Target, an ABC-type ATPase with a predicted acetyltransferase domain, from bacteria (possibly just one domain of the protein): MGKRLSKKVKFLLQKSRESALLAVEIYNKPNMTFRSGGYIVLMIIAWTSLFHAIFERQKVKYFYKNKGGRYIRVDSEKKAWELKKCLNKYFKNNNPPERKNL

Starting design, a 79-residue minibinder: EEEEEEIAKVILEMLEAMLEFKRAKRKAGDDDDDEEEEEIVSLLEMAALAAVAILGSPENPPDILEVASRIFEDDDDDQ

Folding the sequences together gives this model.
């Protein structure tokens, strides 16, 4: 397996990109009464997928486990970390220099 | 590496989408003042901060840093 870019990572990045583009398109769509909600949901998906791609590249298991150490599943799929959890894990592991500006 | 370039590209696109959202919301002038929306937008801004920290090395493109700084300033017009 000599691939430089994992299929899984590529898929997660594409999902992130497409969700973000759609979020902008929805927010700019005329006569849409739920545009802020649509934008927010799609941006959450986009950022979550981005962090999943980063974790996948780092070989971090970004899935919830139960008390027995088994992965929790929803609809036969492992329950992946949501955006808030991804951020908490990232900051704990990397300890960024500042929370303000660059 | 190619993965790092793709990640940086996606982060830039998402930062630009967040900036577009702030511009459009400001231009509309509607203060729904939805506390639930504000909390979620704050979460999205925290995600952007983390992403910029990932790209905070000297190798990162300067446009990403510029877009991020505009998002985090939280000033609408002039500084």
């Amino acid at each position: 397996m000599g691939k430089r870019l994992s299929k899984k990572v590529k898929f997660l990045l594409q999902k992130s990109r497409e969700s973000a583009l759609l979020a902008v398109e929805i927010y700019n769509k005329p006569n849409m009464t739920f545009r802020s909600g649509g934008y927010i949901v799609l941006m959450i998906i986009a950022w979550t997928s981005l962090f999943h791609a980063i974790f996948e590249r780092q070989k971090v298991k970004y899935f919830y486990k139960n008390k027995g150490g088994r992965y929790i599943r929803v609809d036969s799929e492992k329950k992946a970390w949501e955006l808030k959890k991804c951020l908490n894990k990232y900051f704990k592991n990397n300890n960024p220099p500042e929370r303000k500006n660059l | 590496e190619e993965e790092e370039e793709e990640i940086a590209k996606v982060i830039l696109e998402m930062l630009e989408a967040m900036l577009e959202f702030k511009r459009a919301k400001r231009k509309a002038g509607d203060d729904d003042d939805d506390e639930e929306e504000e909390e979620i937008v704050s979460l999205l801004e925290m995600a952007a901060l983390a992403a910029v920290a990932i790209l905070g090395s000297p190798e990162n493109p300067p446009d990403i840093l510029e877009v991020a700084s505009r998002i985090f300033e939280d000033d609408d017009d002039d500084q």

The site is mostly helical, with a nonpolar center formed by target M43, I44, W47, L50 and F51. Toward one end lie target R17 and R57, and toward the other Y27, Y39 and I40; L83, L87, Y90 and F91 line one side. The binder lays two helices across this surface.

All structures and outcomes here are computed, and none has been tested experimentally. Each variant is built on and compared with the reference, the best design so far. Mutations always refer to the binder.

What do A17G, A48L and A50S do together? Binder A17 meets target Y39 and M43, while the other two alanines rest on target W47 and on F51, Y90 and F91, respectively.

Prediction: The variant ranks far worse and cannot be placed reliably. Glycine may loosen the helix, leucine may crowd target W47, and serine brings a polar group among aromatic rings.

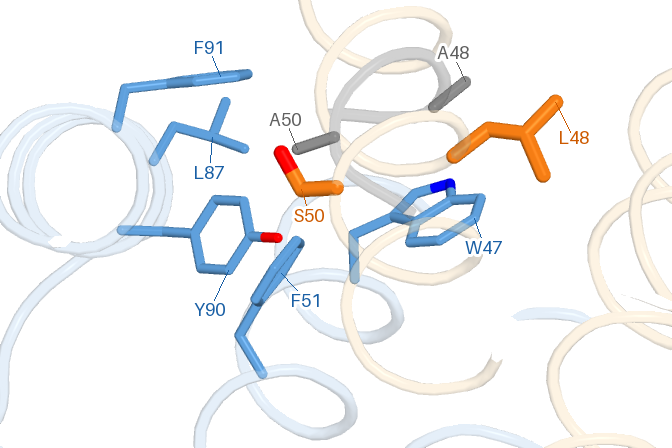
A50S and A48L near target W47, F51, Y90 and F91, with old side chains gray, new ones orange and target residues blue. These views use one predicted model apiece and draw its polar contacts as dashes; the discussion ignores those that don't recur across predictions.

How do E13M, E37W and L49F fare? Binder E13 forms a salt bridge with target R17, binder E37 lies against target I40, and binder L49 grazes target E98.

Prediction: Computed binding goes down, and the binder's position becomes uncertain. The lost charge pair or the added aromatic bulk could be responsible.

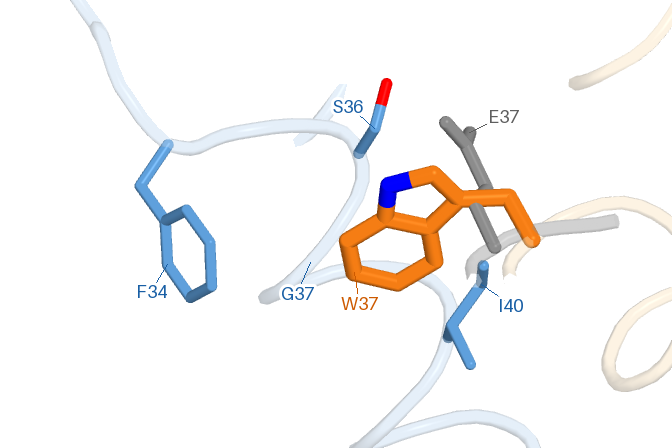
E37W beside target S36, G37 and I40.

What follows from E4Q and F21K? The glutamate pairs with target R57, and the phenylalanine sits against target Y27 and Y39.

Prediction: The effect is negative, with no dependable model of the complex. Glutamine cannot form a salt bridge, and lysine puts a charge into a ring contact; either may hurt.

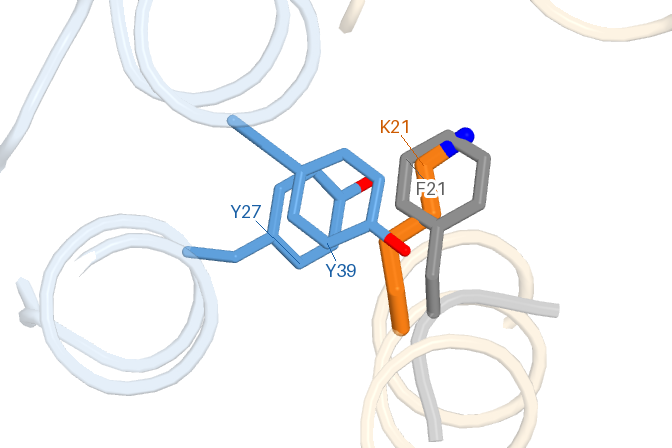
F21K with target Y27 and Y39.

And F21L with K25L? The phenylalanine contacts the same two tyrosines, while the lysine only brushes target Y27.

Prediction: This variant ranks worse. Its placement is too uncertain to show whether the cost lies in reshaping position 21 or losing the lysine's polar tip.

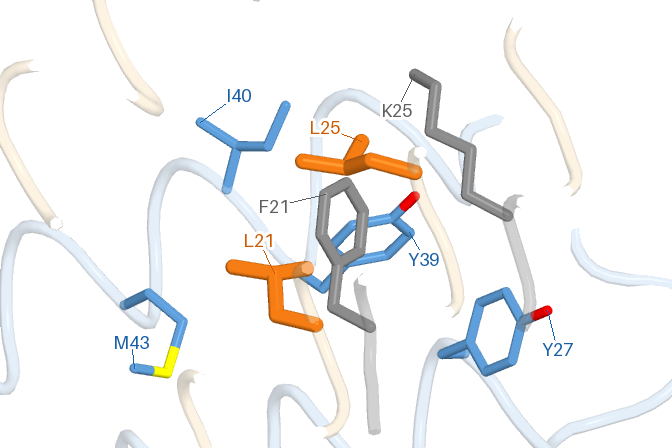
F21L and K25L near target Y27, Y39, I40 and M43.

What about E4W, E37M and A51L? The glutamates touch target R57 and I40, respectively, and the alanine faces target W47.

Prediction: Computed binding goes down sharply, leaving no trustworthy arrangement. Leucine may not fit beside target W47, though a salt bridge is also sacrificed.

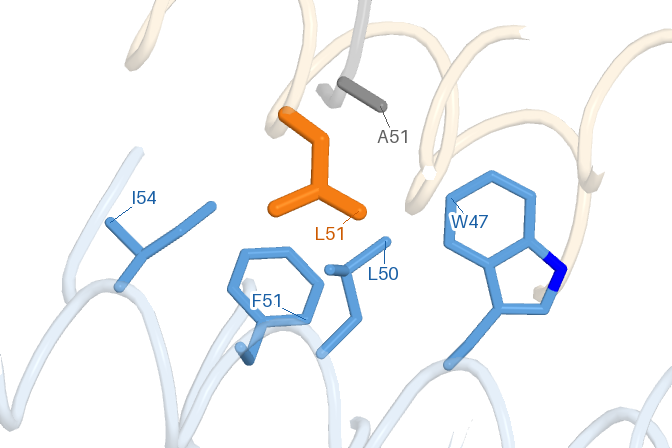
A51L with target W47, L50, F51 and I54.

How do E37Q and L43M compare? The glutamate leans on target I40, and the leucine on target L83, K84 and L87.

Prediction: The variant ranks better and becomes the reference. Glutamine stays on target I40, now joined by binder V41, while methionine keeps target L83 and K84 but leaves L87. Removing a charge beside isoleucine may help, as may methionine's flexibility.

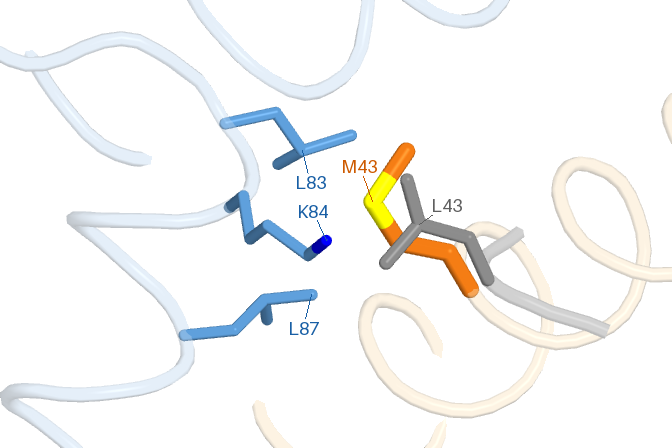
L43M beside target L83, K84 and L87.

What happens with A24Y, Q37S and A47M? Binder A24 touches target Y27, binder Q37 touches target I40, and binder A47 nestles among target W47, F51, L83 and L87.

Prediction: The effect is strongly negative, and the modelled complex is unreliable. Overfilling the enclosed position 47 is a plausible cause, though it is not isolated.

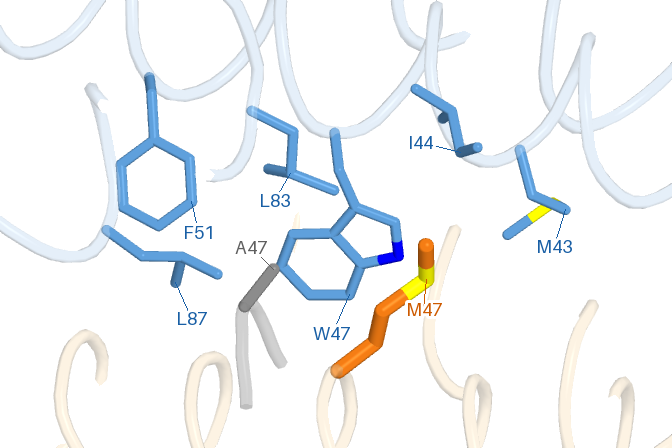
A47M among target W47, F51, L83 and L87.

What do M18Q and Q37E change? The methionine rests on target W47, and the glutamine on target I40.

Prediction: The ranking holds level, so the reference stays. Binder Q18 hydrogen-bonds to target W47, perhaps offsetting lost packing, and the restored glutamate still meets target I40. This hints that L43M mattered more than E37Q earlier.

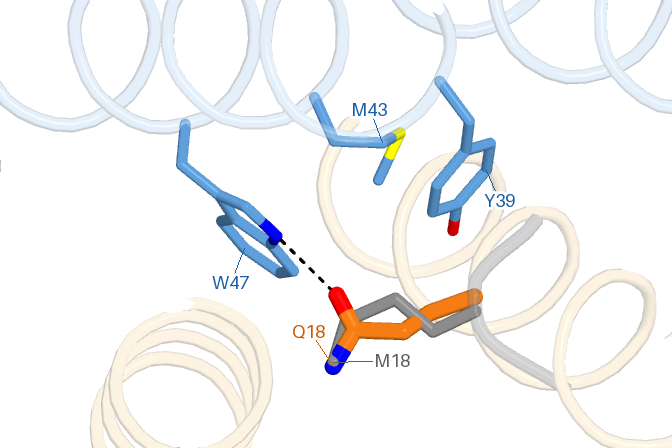
M18Q near target Y39, M43 and W47.

Where do E1D and M14L lead? The glutamate has no stable partner in this reference, and the methionine sits among target A20, A46, W47 and L50.

Prediction: Computed binding goes up, and both mutations are kept. Aspartate pairs with target R57, while leucine retains the methionine's neighbors and adds target M43. The charge pair, a snugger nonpolar fit, or both may explain the gain.

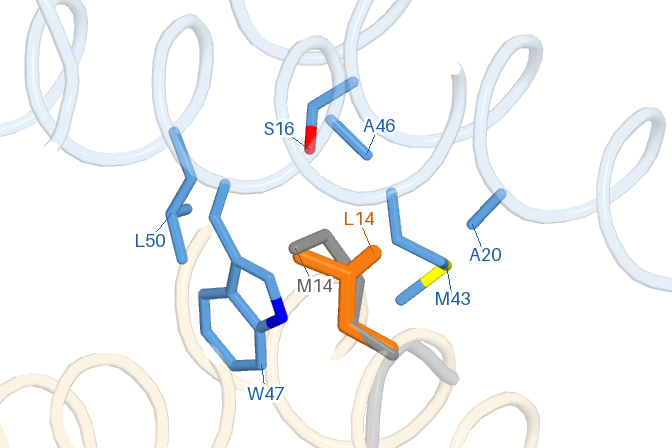
M14L among target A20, M43, A46, W47 and L50.

What comes of D1K, A47V and A48E? The aspartate pairs with target R57, both alanines touch target W47, and binder A47 also reaches target F51, L83 and L87.

Prediction: The variant ranks far worse. Neither lysine nor glutamate finds a lasting partner, and valine loses target F51. Binder E4 takes over target R57, but binder L44 comes away from target M43, I44 and W47, suggesting that added bulk or charge disrupts the center.

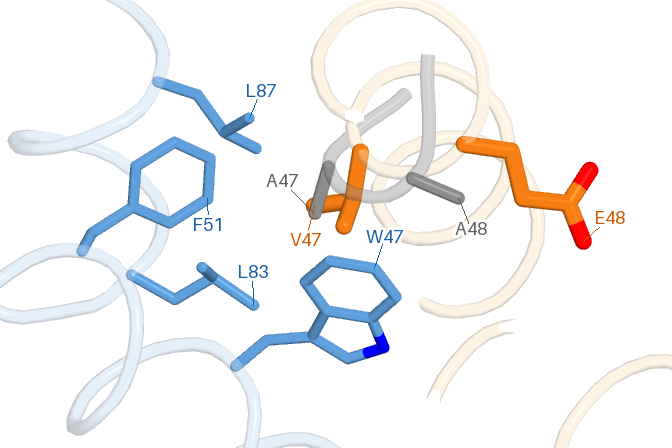
A47V and A48E near target W47, F51, L83 and L87.

How do I11V and E13D fare? The isoleucine touches target L50, and the glutamate both lies along target R17 and pairs with its charge.

Prediction: Computed binding is essentially unchanged, and neither is kept. Valine still reaches target L50 and aspartate preserves the salt bridge, which probably explains the tolerance for shorter side chains.

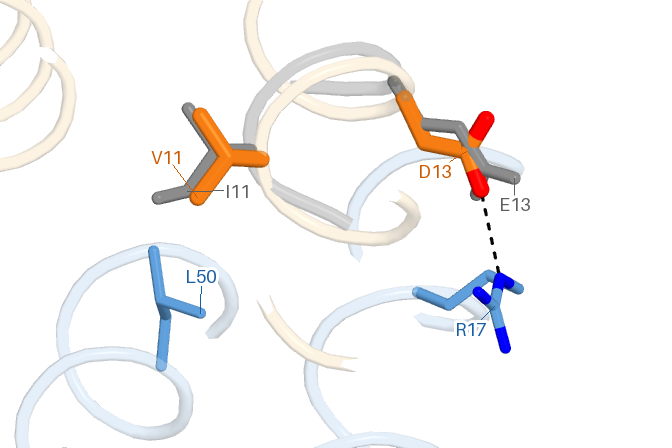
E13D and I11V with target R17 and L50.

What about E3D and E20L? Binder E3 contacts target R4, L5, V9, R57 and the S6 backbone, whereas binder E20 skims target V24 and N28.

Prediction: The effect is neutral, and the reference stands. Aspartate loses target V9 but keeps a salt bridge to R57 and shifts its backbone hydrogen bond to L5. Leucine stays peripheral, apparently adding little.

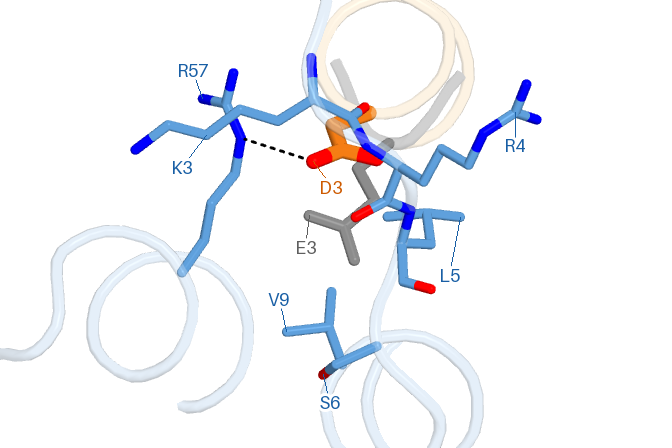
E3D near target R4, L5, S6, V9 and R57.

What does E6Y do alone? The glutamate touches target L13 and forms a salt bridge with target R17.

Prediction: It ranks about the same and is set aside. Tyrosine spreads over target L5, K10, L13 and R17, but the salt bridge disappears and binder K9 sits near the like-charged target R17. Packing gains and electrostatic losses may cancel.

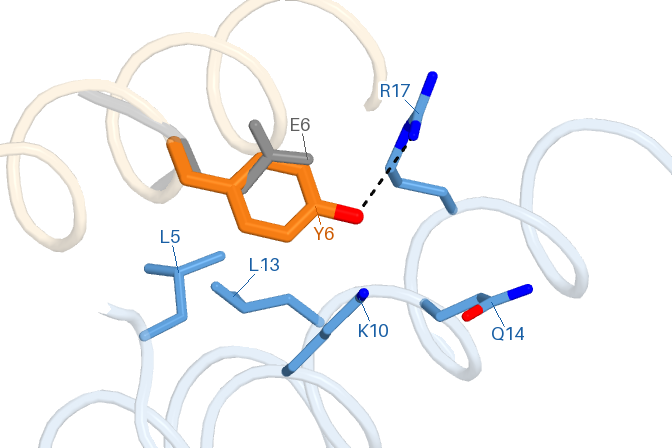
E6Y with target L5, K10, L13 and R17.

What follows from A17Y, I40L and E45T? The alanine touches target M43 and hydrogen-bonds through its backbone to target Y39. The isoleucine meets target I40 and I44, and the glutamate has no regular partner.

Prediction: Computed binding hardly moves, so none is adopted. Tyrosine keeps the hydrogen bond and trades target M43 for A20, L21 and V24. Leucine keeps the isoleucine's partners, and threonine finds none. Packing lost elsewhere, including at target F51 and I54, may offset the ring's contribution.

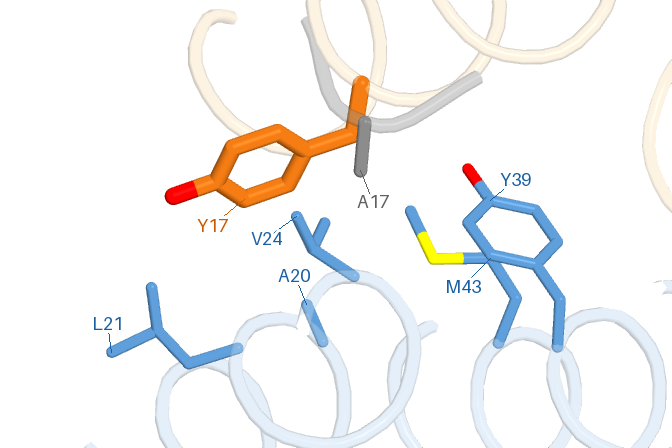
A17Y near target A20, L21, V24, Y39 and M43.

How does D33L compare? This aspartate, in the loop between the binder's helices, makes no persistent target contact.

Prediction: The effect is positive, giving a new reference. Leucine only grazes target S36 and I40, so the contacts explain little. Removing a charge from this very acidic loop might change how it settles.

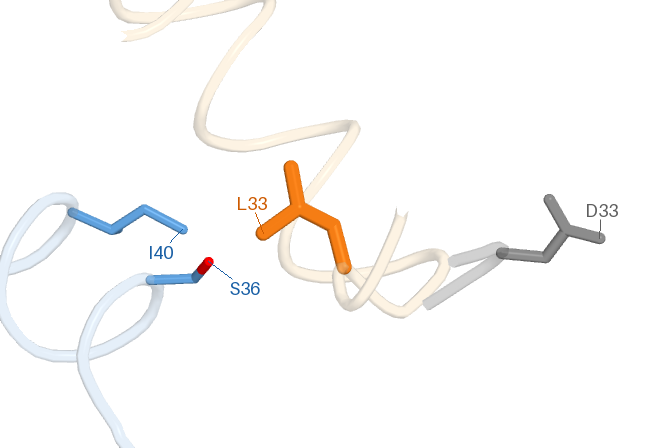
D33L near target S36 and I40, with the old binder overlaid on the new pose.

What do E2D, F21V and A50I do? The glutamate brushes target R4 and L5, the phenylalanine meets target Y27 and Y39, and the alanine faces target F51, Y90 and F91.

Prediction: The variant ranks better, and all three carry forward. Aspartate remains marginal, while valine adds target V24 and isoleucine adds target L87. Binder K25 and D30 now hydrogen-bond to target S36 and Y27, respectively. Isoleucine may fill spare room and valine may let the loop approach, but their contributions cannot be separated.

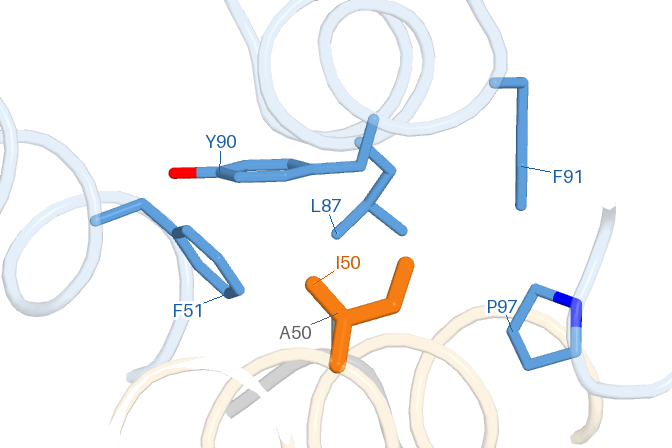
A50I among target F51, L87, Y90 and F91.

What does K25R change? The lysine lies against target Y27 and hydrogen-bonds to target S36.

Prediction: The effect is negligible, and lysine stays. Arginine keeps both contacts and adds a hydrogen bond to target Y27, suggesting that either long, basic side chain serves.

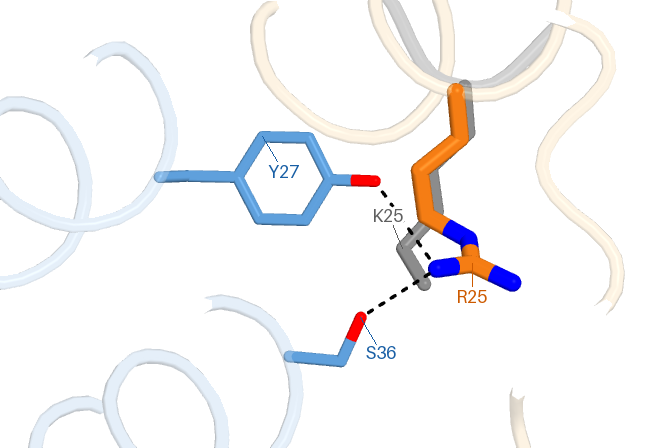
K25R with target Y27 and S36.

And K25N with D32H and V41L? The lysine and aspartate each hydrogen-bond to target S36, the lysine also touches target Y27, and the valine rests on target I40.

Prediction: Computed binding goes down, and the reference is retained. Asparagine bonds to target Y27 and leucine keeps target I40, but neither asparagine nor histidine holds target S36. Binder D30 also loses its bond to target Y27, so a weakened polar network is a likely cause.

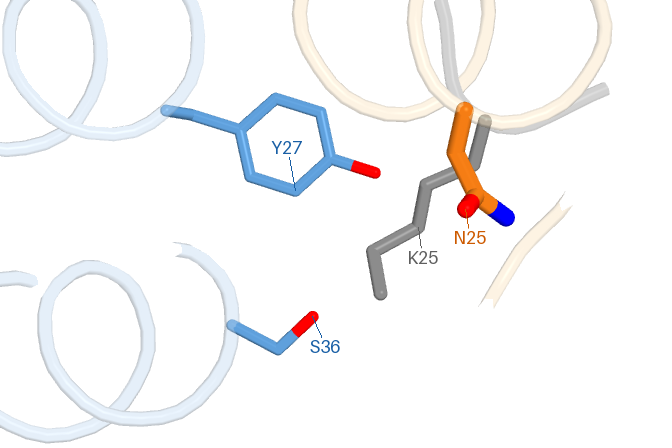
K25N with target Y27 and S36.

The best design overall carries E1D, E2D, M14L, F21V, D33L, E37Q, L43M and A50I. It ranks far better than the start, and its interface is predicted with confidence.

Final design: DDEEEEIAKVILELLEAMLEVKRAKRKAGDDDLDEEQEEIVSMLEMAALIAVAILGSPENPPDILEVASRIFEDDDDDQ

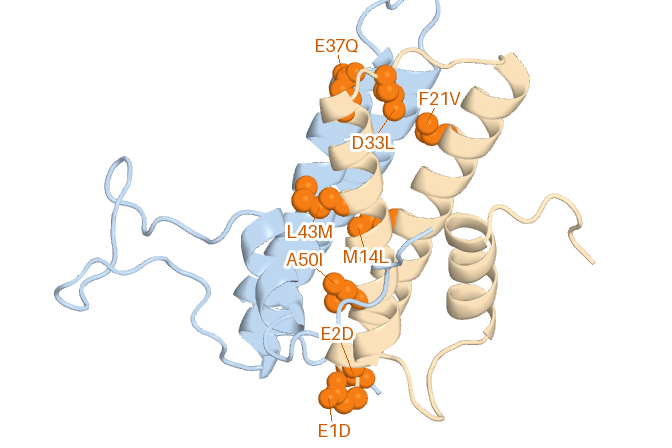
The whole final complex, with the target pale blue, the binder pale orange and side chains that differ from the start as orange spheres.

The predictions favor a close nonpolar fit around target W47. On the binder, that means leucine at 14 and 44, methionine at 43 against target L83 and K84, and isoleucine at 50 against target F51, L87, Y90 and F91. Binder positions 47, 48 and 51 appear best left as alanine: every variant enlarging one ranks far worse, though always alongside other mutations.

Around this center, the predictions favor acidic side chains at binder 1, 4, 6 and 13 facing target R57 and R17, although tyrosine is tolerated at 6. At the other end, they favor valine at binder 21 against target V24, Y27 and Y39, lysine or arginine at 25, aspartates at 30 and 32 to bond with target Y27 and S36, and leucine over aspartate at 33. The things to avoid are bulk or charge crowding target W47, and giving up the hydrogen bonds to target S36.